# An antibody Fv against the helicase domain of Potato virus X TGBp1

A phenylalanine sits beside a lysine in a surface loop of the target, the C-terminal helicase domain of the movement and silencing protein TGBp1 from Potato virus X. The binder facing this loop is an antibody Fv.

Target sequence: ETSFRVPRKVADLIAGCGFDFETNSQEEGHLEITGIFKGPLLGKVIAIDEESETTLSRHGVEFVKPCQVTGLELKVVTIVSAAPIEEIGQSTAFYNAITRSKGLTYVRAGT

Starting design: VH: EVQLVQSGAEVKKPGSSVKVSCKASGGNFSNYGISWVRQAPGQGLEWMGVIFPYVLKENYAQKFQGRVTITADESTSTAYMELSSLRSEDTAVYYCARGGRSGTYLDYWGQGTLVTVSS VL: NFMLTQPHSVSESPGKTVTISCTRSSGKIGRNYVQWYQQRPGSAPTTVIYENSKRPSGVPDRFSGSIDSSSNSASLTISGLKTEDEADYYCQSNEPFKPNLVFGGGTKLTVL

In silico complex, binder last:
Amino acid sequence: ETSFRVPRKVADLIAGCGFDFETNSQEEGHLEITGIFKGPLLGKVIAIDEESETTLSRHGVEFVKPCQVTGLELKVVTIVSAAPIEEIGQSTAFYNAITRSKGLTYVRAGT
Amino acid sequence: EVQLVQSGAEVKKPGSSVKVSCKASGGNFSNYGISWVRQAPGQGLEWMGVIFPYVLKENYAQKFQGRVTITADESTSTAYMELSSLRSEDTAVYYCARGGRSGTYLDYWGQGTLVTVSS
Amino acid sequence: NFMLTQPHSVSESPGKTVTISCTRSSGKIGRNYVQWYQQRPGSAPTTVIYENSKRPSGVPDRFSGSIDSSSNSASLTISGLKTEDEADYYCQSNEPFKPNLVFGGGTKLTVL
């Protein structure tokens, strides 16, 4: 799969997770991965599992699911998961969410 | 070698406004939050707010909501903080500081700008 | 919302070790990172510890940070105290999910 919008840092992460993915985007982008509570939730907040949905709801945080942003191009995306990064890289929910980004990308993952 | 250089000291009358600038160099300005922190004489540090320049999204401490405006100009790599309806208790040194990648910590600080509010 | 409480002042002799505490009033201390800033008189603050225990380049390894979940607190420890360490020290953390930063009230360290 070749994209013209997905930043290079995101494309590299996706390829490292085993997906067949490339980008022709000239934008390097910004990618930050840290713990679920560690930073602000910027841009479109996408929860990719039920546990993260529960956690965000408990804190009064608005979010969407990956299916609600299918086909969109988003300047800033924050992906939230209760699972650690090495587990979420295998999921299609993660793939569908992170490929919406064309700029700044934040991953808030479990430990 | 990120540097933040602030505008010079100001003396203001009560009821007026002040606008302090913070020019960043040596980094990607758009990817980082710029926070404003003030310190009244003999007092501690007080966070006022932040702007994330790429999305032009700001967030303010409740105490300053309605009086503070934080803006950014990506083309000049400059952030601005404007505080209106000044009172004598607003006399302080105002710092800008760049956040880390997510804005959870401050990694570089400007030199500070003294704003004195007196009649 | 939460507060970070620090002792108003601490003192210790050169060569000794001092620990400055930072207690979080609500929410678990370990959920969010804790930073420590040093401010010498007349100067802007500088970062001495970020993300609980990491040191920026140029900060000597005698500065260390730690988290204690049982007391819901963070600590800055300075070993081998030098007179140049005399300064005000502030801890800082944030609310979960929000960009809001919260500073402790500050601790004046005197090196006698």

All structures and outcomes here come from computational prediction rather than measurement, and real binding may differ. Numbering runs sequentially along each chain, not by an antibody scheme.

At the start, the light chain meets target Phe37, Lys38 and the nearby helical residues Leu56 and His59. The heavy chain reaches target His30, Leu42, Val76 and Leu104. Each variant is made from the running best and compared with it.

## The Lys38 loop and neighbouring strands

Variant 1. Which way does affinity move with heavy-chain Tyr54Phe and Thr104Tyr plus light-chain Arg31Asp?

Prediction: Modelled affinity stays about level, and the start remains the running best. Heavy-chain Phe54 keeps target Val76 and Leu104 and gains Leu42, but loses Gly103 and a hydrogen bond with Lys75. The larger heavy-chain Tyr104 reaches target Lys38 and Pro40, while light-chain residue 31 loses its backbone hydrogen bond to that lysine. Gains and losses may cancel.

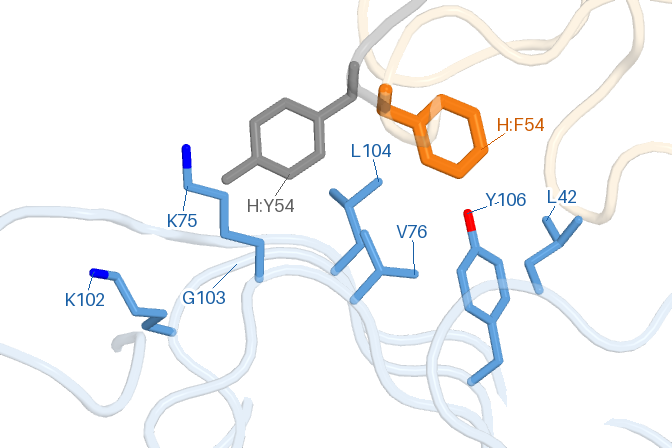
Heavy-chain Tyr54Phe, with the old side chain gray, the new one orange, and target residues including Leu42, Lys75, Val76 and Leu104 blue. These views use one predicted model apiece and draw its polar contacts as dashes; the discussion ignores those that don't recur across predictions.

Variant 2. How does a design with light-chain Tyr33Trp and Asn52Asp compare with the running best?

Prediction: It slightly outperforms it in computed affinity, and both substitutions carry forward. Light-chain Trp33 trades the tyrosine's hydrogen bond to target Thr34 for packing and still lies against Lys38. Light-chain Asp52 just reaches that lysine. Either the broader ring or the complementary charge could help.

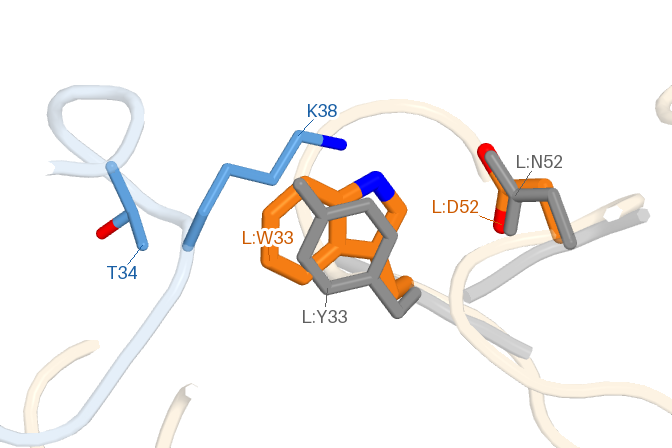
Light-chain Tyr33Trp and Asn52Asp beside target Thr34 and Lys38.

Variant 3. Do light-chain Arg31Asp and Trp33Tyr strengthen binding?

Prediction: No, expected binding stays about the same, and neither is kept. Light-chain Asp31 still touches target Phe37 but loses the backbone bond to Lys38. The restored tyrosine covers target Thr34 and Lys38 as tryptophan does, and heavy-chain Arg101 gains hydrogen bonds to target His30 and Tyr106. Either aromatic ring seems acceptable in this setting.

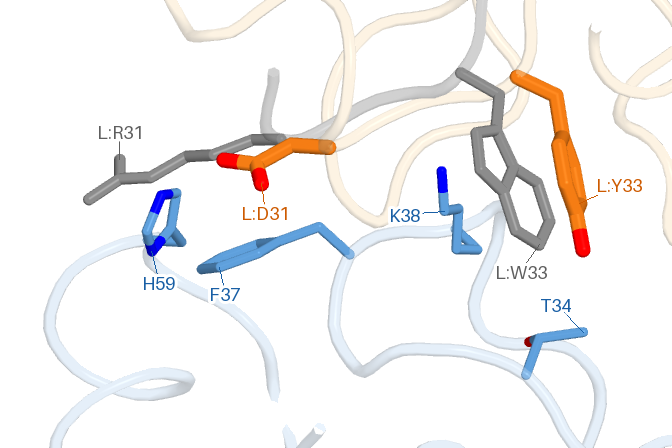
Light-chain Trp33Tyr and Arg31Asp with target Thr34, Phe37, Lys38 and His59.

## The pocket between loop and helix

Variant 4. What would you expect heavy-chain Arg101Ser with light-chain Phe97Asn and Lys98Gln to do to binding?

Prediction: Probably weaken it greatly, so the running best stands. Light-chain Phe97 nestles among target Phe37, Leu41, Leu56, His59 and Val61, whereas the other two replaced residues only graze the target. The variant cannot be placed reliably, so its contacts are unknown. A small polar amide in this largely hydrophobic pocket is the likeliest cause.

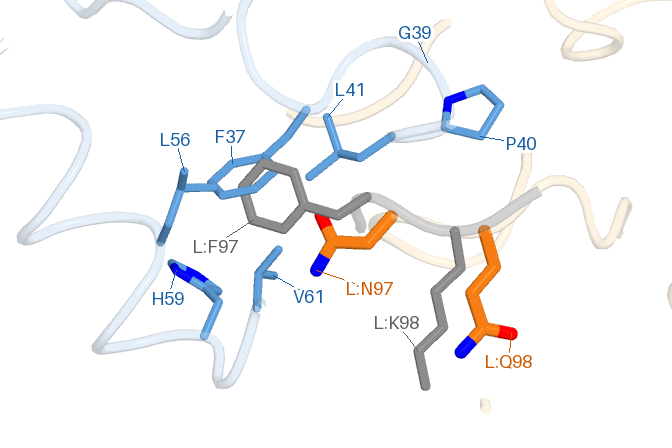
Light-chain Phe97Asn and Lys98Gln with target Phe37, Pro40, Leu41, Leu56 and His59.

Variant 5. If we introduce light-chain Trp33Thr and Phe97Leu, does binding go down?

Prediction: Yes, predicted binding drops, and both are set aside. Light-chain Leu97 stays in the pocket and touches target Ile36, but loses Leu56, Val61 and the backbone-to-backbone hydrogen bond with Leu41. Light-chain Thr33 leaves target Thr34 and scarcely reaches Lys38. Both replacements appear too small for the surfaces the rings cover.

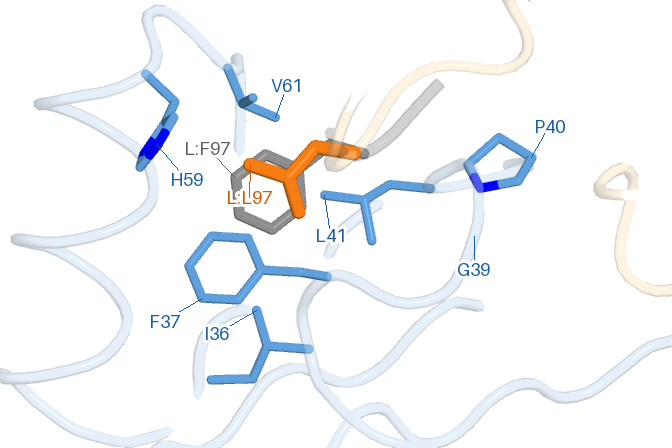
Light-chain Phe97Leu among target Ile36, Phe37, Leu41, His59 and Val61.

## Around Phe37 and across to Val76

Variant 6. Could heavy-chain Tyr54Phe and Thr104Tyr with light-chain Asn32Phe give a tighter hold?

Prediction: Yes, the modelled hold is tighter, and all three carry forward. Light-chain Phe32 replaces a hydrogen bond to the backbone of target Phe37 with packing on that residue and a backbone bond to Lys38. Heavy-chain Tyr104 covers target Lys38, Gly39 and Pro40, while heavy-chain Phe54 again exchanges target Lys75 and Gly103 for Leu42.

Nearby, light-chain Asp52 forms a salt bridge with target Lys38, and light-chain Trp33 and Asn94 bond to the loop's backbone, although light-chain Arg31 loses its bond. The same heavy-chain pair brings no net gain in variant 1, which points toward light-chain Phe32, but the backgrounds differ and the credit remains shared.

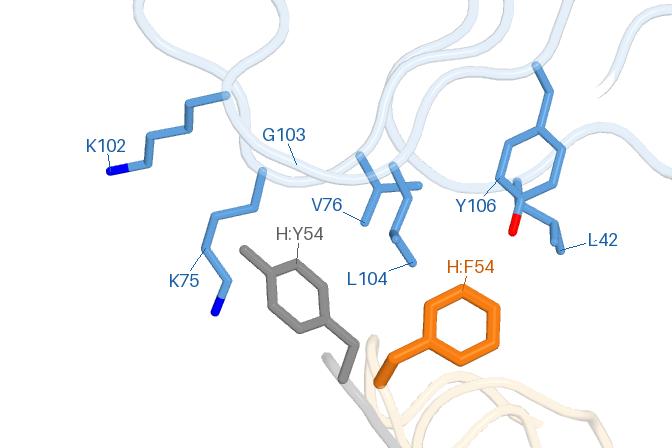
Heavy-chain Tyr54Phe beside target Leu42, Lys75, Val76 and Leu104.

Variant 7. In which direction does affinity move with heavy-chain Gly103Trp plus light-chain Arg31Met and Phe32Asp?

Prediction: Sharply downward in the model, and none is kept. Both original light-chain residues rest on target Phe37, and the heavy-chain glycine skims target Pro40. No dependable arrangement emerges afterward. Aspartate probably makes a poor partner for the target's ring, and tryptophan may not fit where glycine does.

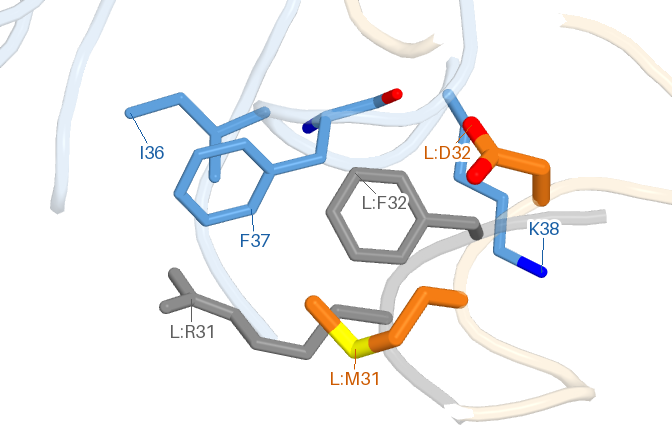
Light-chain Arg31Met and Phe32Asp with target Ile36, Phe37 and Lys38.

Variant 8. How does heavy-chain Tyr104Ile with light-chain Phe32Thr and Phe97Lys compare with the running best?

Prediction: It falls far short in predicted affinity and is dropped. The substitutions remove rings that cover the target from Phe37 to Pro40 and fill the Leu41 pocket, and the model finds no convincing complex. Burying a lysine's charge would be costly, though any of the three changes could contribute.

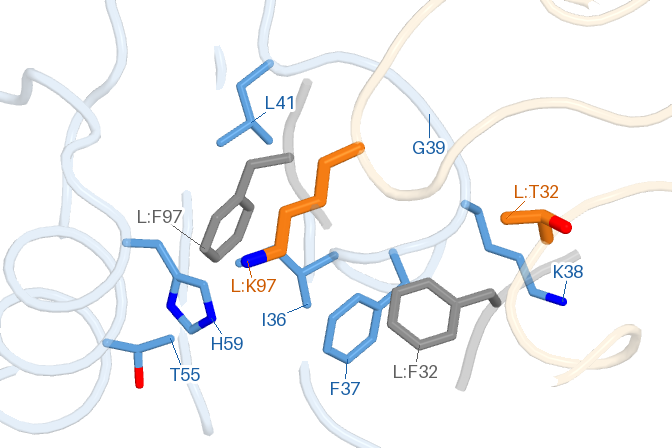
Light-chain Phe97Lys and Phe32Thr with target Phe37, Lys38, Leu41, Thr55 and His59.

Variant 9. Does heavy-chain Phe52Leu with light-chain Arg31Asp and Phe32Asp strengthen binding?

Prediction: No, computed binding gets much weaker, and the running best stands. Light-chain Asp31 keeps contact with target Phe37, but light-chain Asp32 loses the phenylalanine's packing and backbone bond. Heavy-chain Leu52 only brushes target Leu42, where the ring packs, and heavy-chain Tyr104 loses its packing on the loop. Removing two rings seems to loosen neighbouring contacts too.

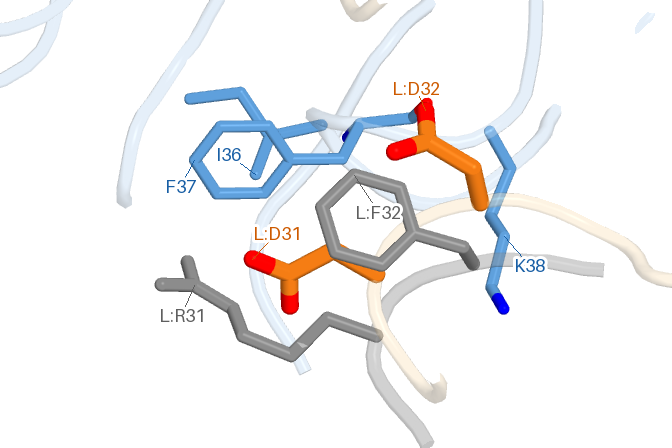
Light-chain Arg31Asp and Phe32Asp beside target Ile36, Phe37 and Lys38.

## CDR-L3, CDR-H3 and their neighbours

Variant 10. What, if anything, should heavy-chain Ser102Tyr with light-chain Asn94Ala and Pro96Ser do to binding?

Prediction: Probably weaken it severely, so none carries forward. Light-chain Asn94 bonds to the backbone of target Phe37, which an alanine side chain cannot do, and light-chain Pro96 presses on target Phe37 and His59. Heavy-chain Ser102 lies at the edge of contact, where tyrosine might crowd the target. The variant's placement is too uncertain to separate these explanations.

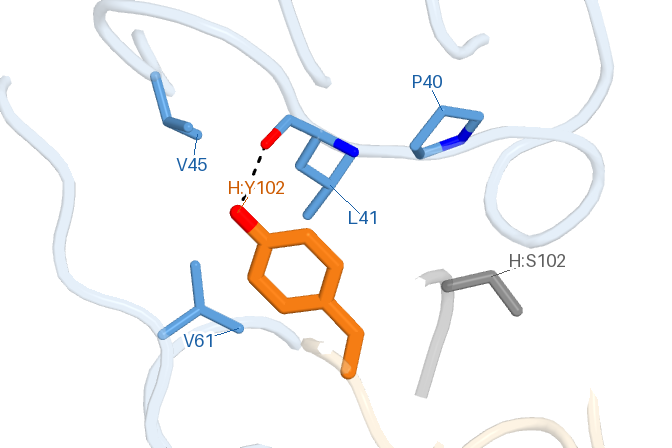
Heavy-chain Ser102Tyr, with the old binder laid onto the new pose, near target Pro40, Leu41, Val45 and Val61.

Variant 11. If we introduce light-chain Phe32Leu and Phe97Lys, does binding fall?

Prediction: Yes, it is expected to fall steeply, and both are discarded. One lost ring lies against target Phe37 and the other fills the adjoining pocket. New contacts cannot be trusted, but the lysine shared with variant 8 suggests that the pocket disfavors charge.

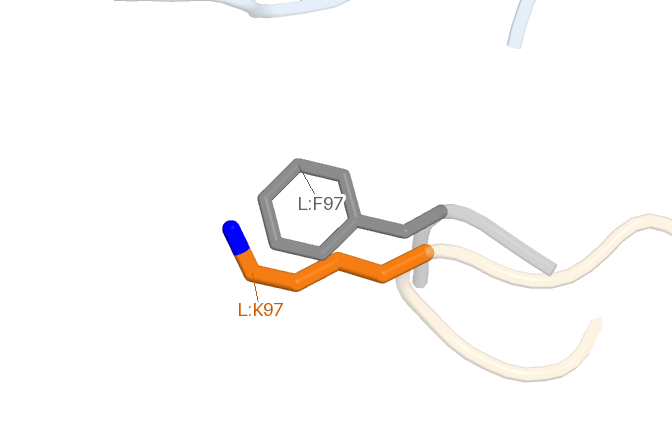
Light-chain Phe97Lys, with the old binder laid onto the new pose and no target residue close enough to draw.

Variant 12. Could heavy-chain Gly103Tyr with light-chain Arg31Asp and Phe97Asn tighten the hold?

Prediction: No, the predicted hold is far looser, and the running best stays. As in variant 4, asparagine replaces the pocket-filling ring and no reliable binding geometry results. Lost hydrophobic packing is a plausible reason, although replacing the heavy-chain glycine next to target Pro40 may also hurt.

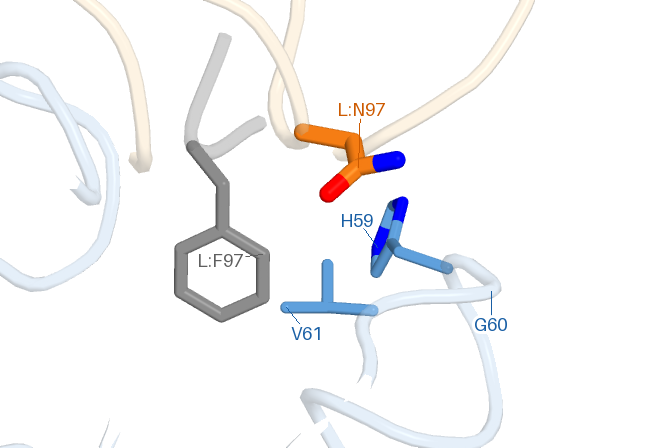
Light-chain Phe97Asn, with the old binder laid onto the new pose, near target His59, Gly60 and Val61.

## The side chains surrounding Phe37 and Lys38

Variant 13. Which way does affinity move with light-chain Arg31Leu and Phe32Tyr?

Prediction: Modelled affinity moves downward, and neither is kept. Both new residues still lie against target Phe37. However, target Lys38 loses its backbone bonds from light-chain residues 30 and 32 and its salt bridge with light-chain Asp52. A new bond from heavy-chain Tyr104 to target Gly39 apparently does not compensate. Either the added hydroxyl or the leucine may shift the fit.

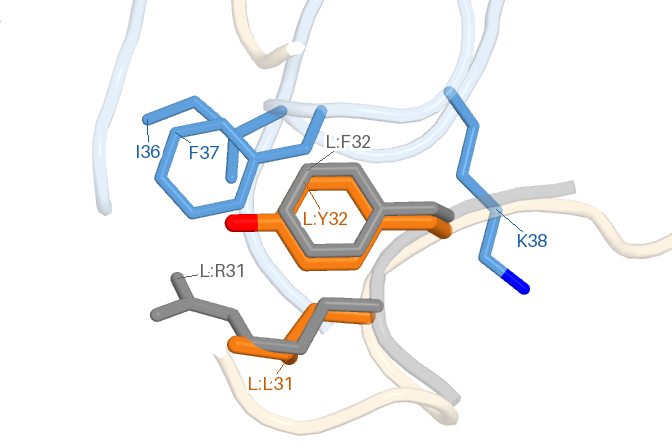
Light-chain Arg31Leu and Phe32Tyr with target Ile36, Phe37 and Lys38.

Variant 14. How does a design with light-chain Arg31Trp, Trp33Met and Phe97Ile compare with the running best?

Prediction: Its computed affinity falls far short, so it is set aside. Light-chain Ile97 keeps target Ile36, Phe37 and His59 but loses Leu41, Thr55, Leu56 and Val61, suggesting that hydrophobicity without reach is insufficient. Light-chain Trp31 retains target Phe37, but light-chain Met33 lacks the ring NH that bonds to the backbone of target Lys38. That lysine's salt bridge also disappears.

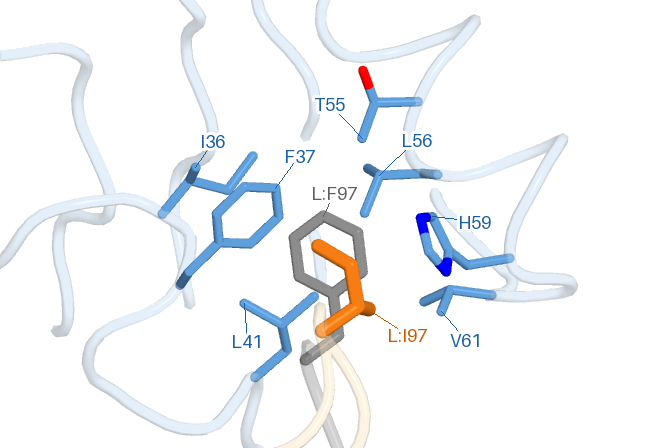
Light-chain Phe97Ile among target Ile36, Phe37, Leu41, Leu56, His59 and Val61.

Variant 15. Do heavy-chain Tyr104Leu and light-chain Arg31Asp strengthen binding?

Prediction: No, predicted binding weakens, and the pair is dropped. Leucine touches the same target stretch as tyrosine, Lys38 to Pro40, but light-chain Asp31 now only grazes target Phe37, and light-chain Asp52 loses its salt bridge. Because variants 1 and 3 tolerate the same aspartate substitution, the missing tyrosine ring is the likelier cause.

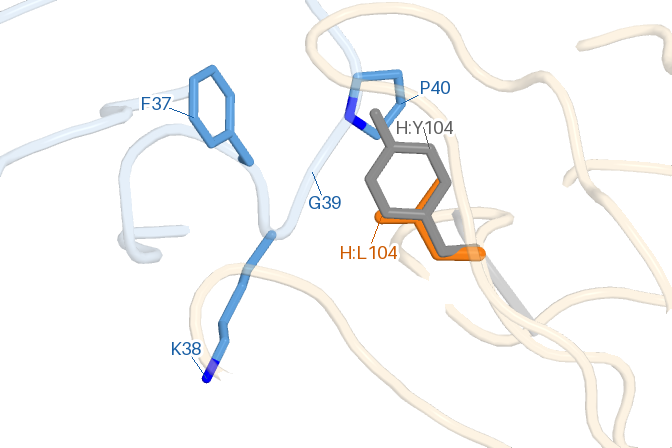
Heavy-chain Tyr104Leu beside target Phe37, Lys38, Gly39 and Pro40.

Variant 16. What would you expect from heavy-chain Ser102Lys and Tyr104Lys with light-chain Trp33Tyr?

Prediction: Probably much weaker binding, so the running best stands. The original tyrosine and tryptophan both flank target Lys38, and the serine just reaches it. The variant has no trustworthy placement, but two new positive charges near that lysine could repel it, adding to the loss of aromatic packing.

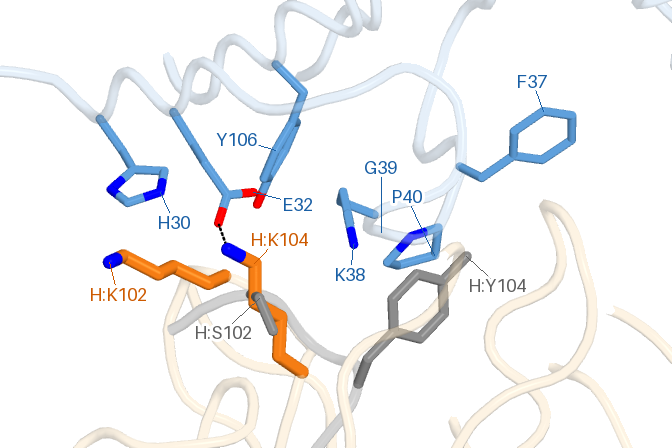
Heavy-chain Tyr104Lys and Ser102Lys with target His30, Glu32, Lys38 and Pro40.

## CDR-H2 and the rim of the interface

Variant 17. If we introduce heavy-chain Leu56Glu and light-chain Arg31Asp, does binding go down?

Prediction: No, modelled binding rises slightly, and both carry forward. Heavy-chain residue 56 makes no consistent target contact before or after. Light-chain residue 31 goes from packing against target Phe37 to skimming it and Lys38. The contacts do not explain this small gain.

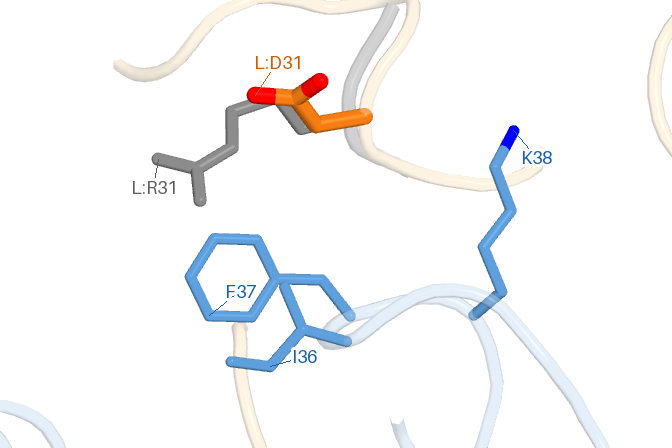
Light-chain Arg31Asp near target Ile36, Phe37 and Lys38.

Variant 18. Could heavy-chain Val55Asn and Arg101Ser give a tighter hold?

Prediction: No, the expected hold is much looser, and neither is kept. Heavy-chain Val55 sits against target Val76, a nonpolar match that asparagine hardly maintains. Heavy-chain Arg101 packs against and hydrogen-bonds to target His30 in the running best, while the short serine only brushes target Glu32. Either loss could weaken the grip on the strands.

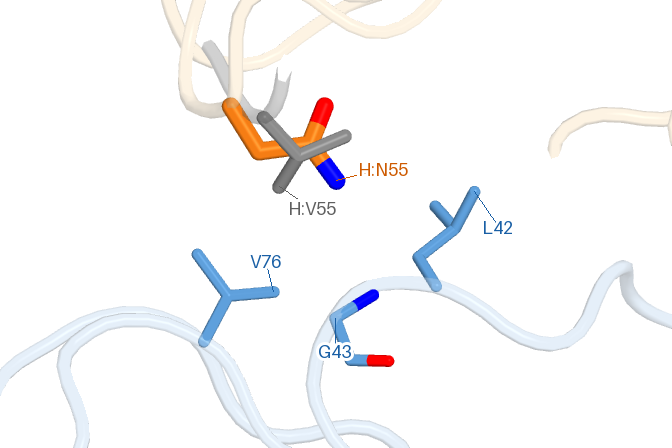
Heavy-chain Val55Asn beside target Leu42, Gly43 and Val76.

Variant 19. In which direction does affinity move with heavy-chain Pro53Leu plus light-chain Lys28Ser and Glu95Pro?

Prediction: Slightly upward in the model, and all three are kept. None of these positions touches the target consistently, before or after, so the contacts offer no explanation. Removing one proline and adding another may adjust the shapes of the binding loops.

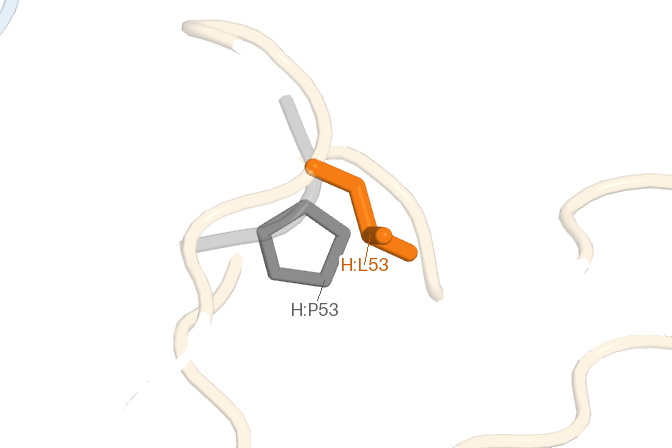
Heavy-chain Pro53Leu, with no target residue close enough to draw.

## The whole interface

Variant 19 is the overall best, with a confidently modelled interface and predicted binding far better than the start. It carries heavy-chain Pro53Leu, Tyr54Phe, Leu56Glu and Thr104Tyr, and light-chain Lys28Ser, Arg31Asp, Asn32Phe, Tyr33Trp, Asn52Asp and Glu95Pro.

Final design: VH: EVQLVQSGAEVKKPGSSVKVSCKASGGNFSNYGISWVRQAPGQGLEWMGVIFLFVEKENYAQKFQGRVTITADESTSTAYMELSSLRSEDTAVYYCARGGRSGYYLDYWGQGTLVTVSS VL: NFMLTQPHSVSESPGKTVTISCTRSSGSIGDFWVQWYQQRPGSAPTTVIYEDSKRPSGVPDRFSGSIDSSSNSASLTISGLKTEDEADYYCQSNPPFKPNLVFGGGTKLTVL

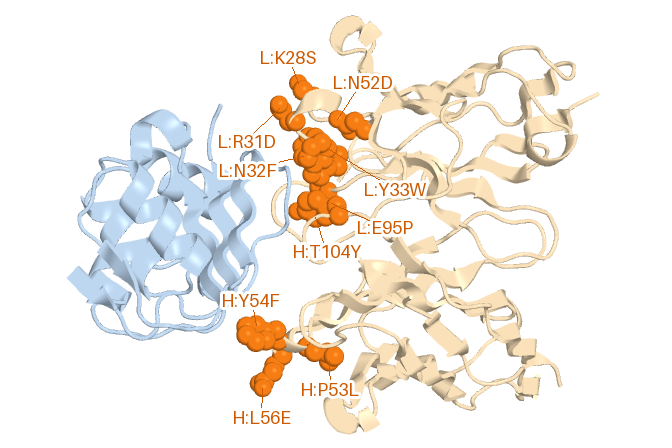
The final complex, with the target pale blue, the binder pale orange, and side chains that differ from the start as orange spheres.

## What this target wants from a binder

The predictions favor aromatic side chains around the target loop from Ile36 to Leu42. Light-chain Phe97 fills the pocket between loop and helix, light-chain Phe32 meets target Phe37, and light-chain Trp33 and heavy-chain Tyr104 flank target Lys38. Hydrogen bonds from light-chain Gly30, Phe32, Trp33, Asn94 and Phe97 secure the same loop. An acid at light-chain 52 may help, though its salt bridge is not among the final contacts.

Beside the loop, the favored design sets nonpolar heavy-chain Phe52, Phe54 and Val55 against target Leu42, Val76 and Leu104, with the long heavy-chain Arg101 reaching target His30.

The predictions disfavor every variant that replaces light-chain Phe97 or Phe32, or heavy-chain Tyr104, even with another hydrophobic residue. They also disfavor variants with bulky residues at heavy-chain 102 or 103, or added lysines near target Lys38. Light-chain 31 is more forgiving and accepts aspartate. Because the substitutions come in groups, each preference for a single position remains an inference.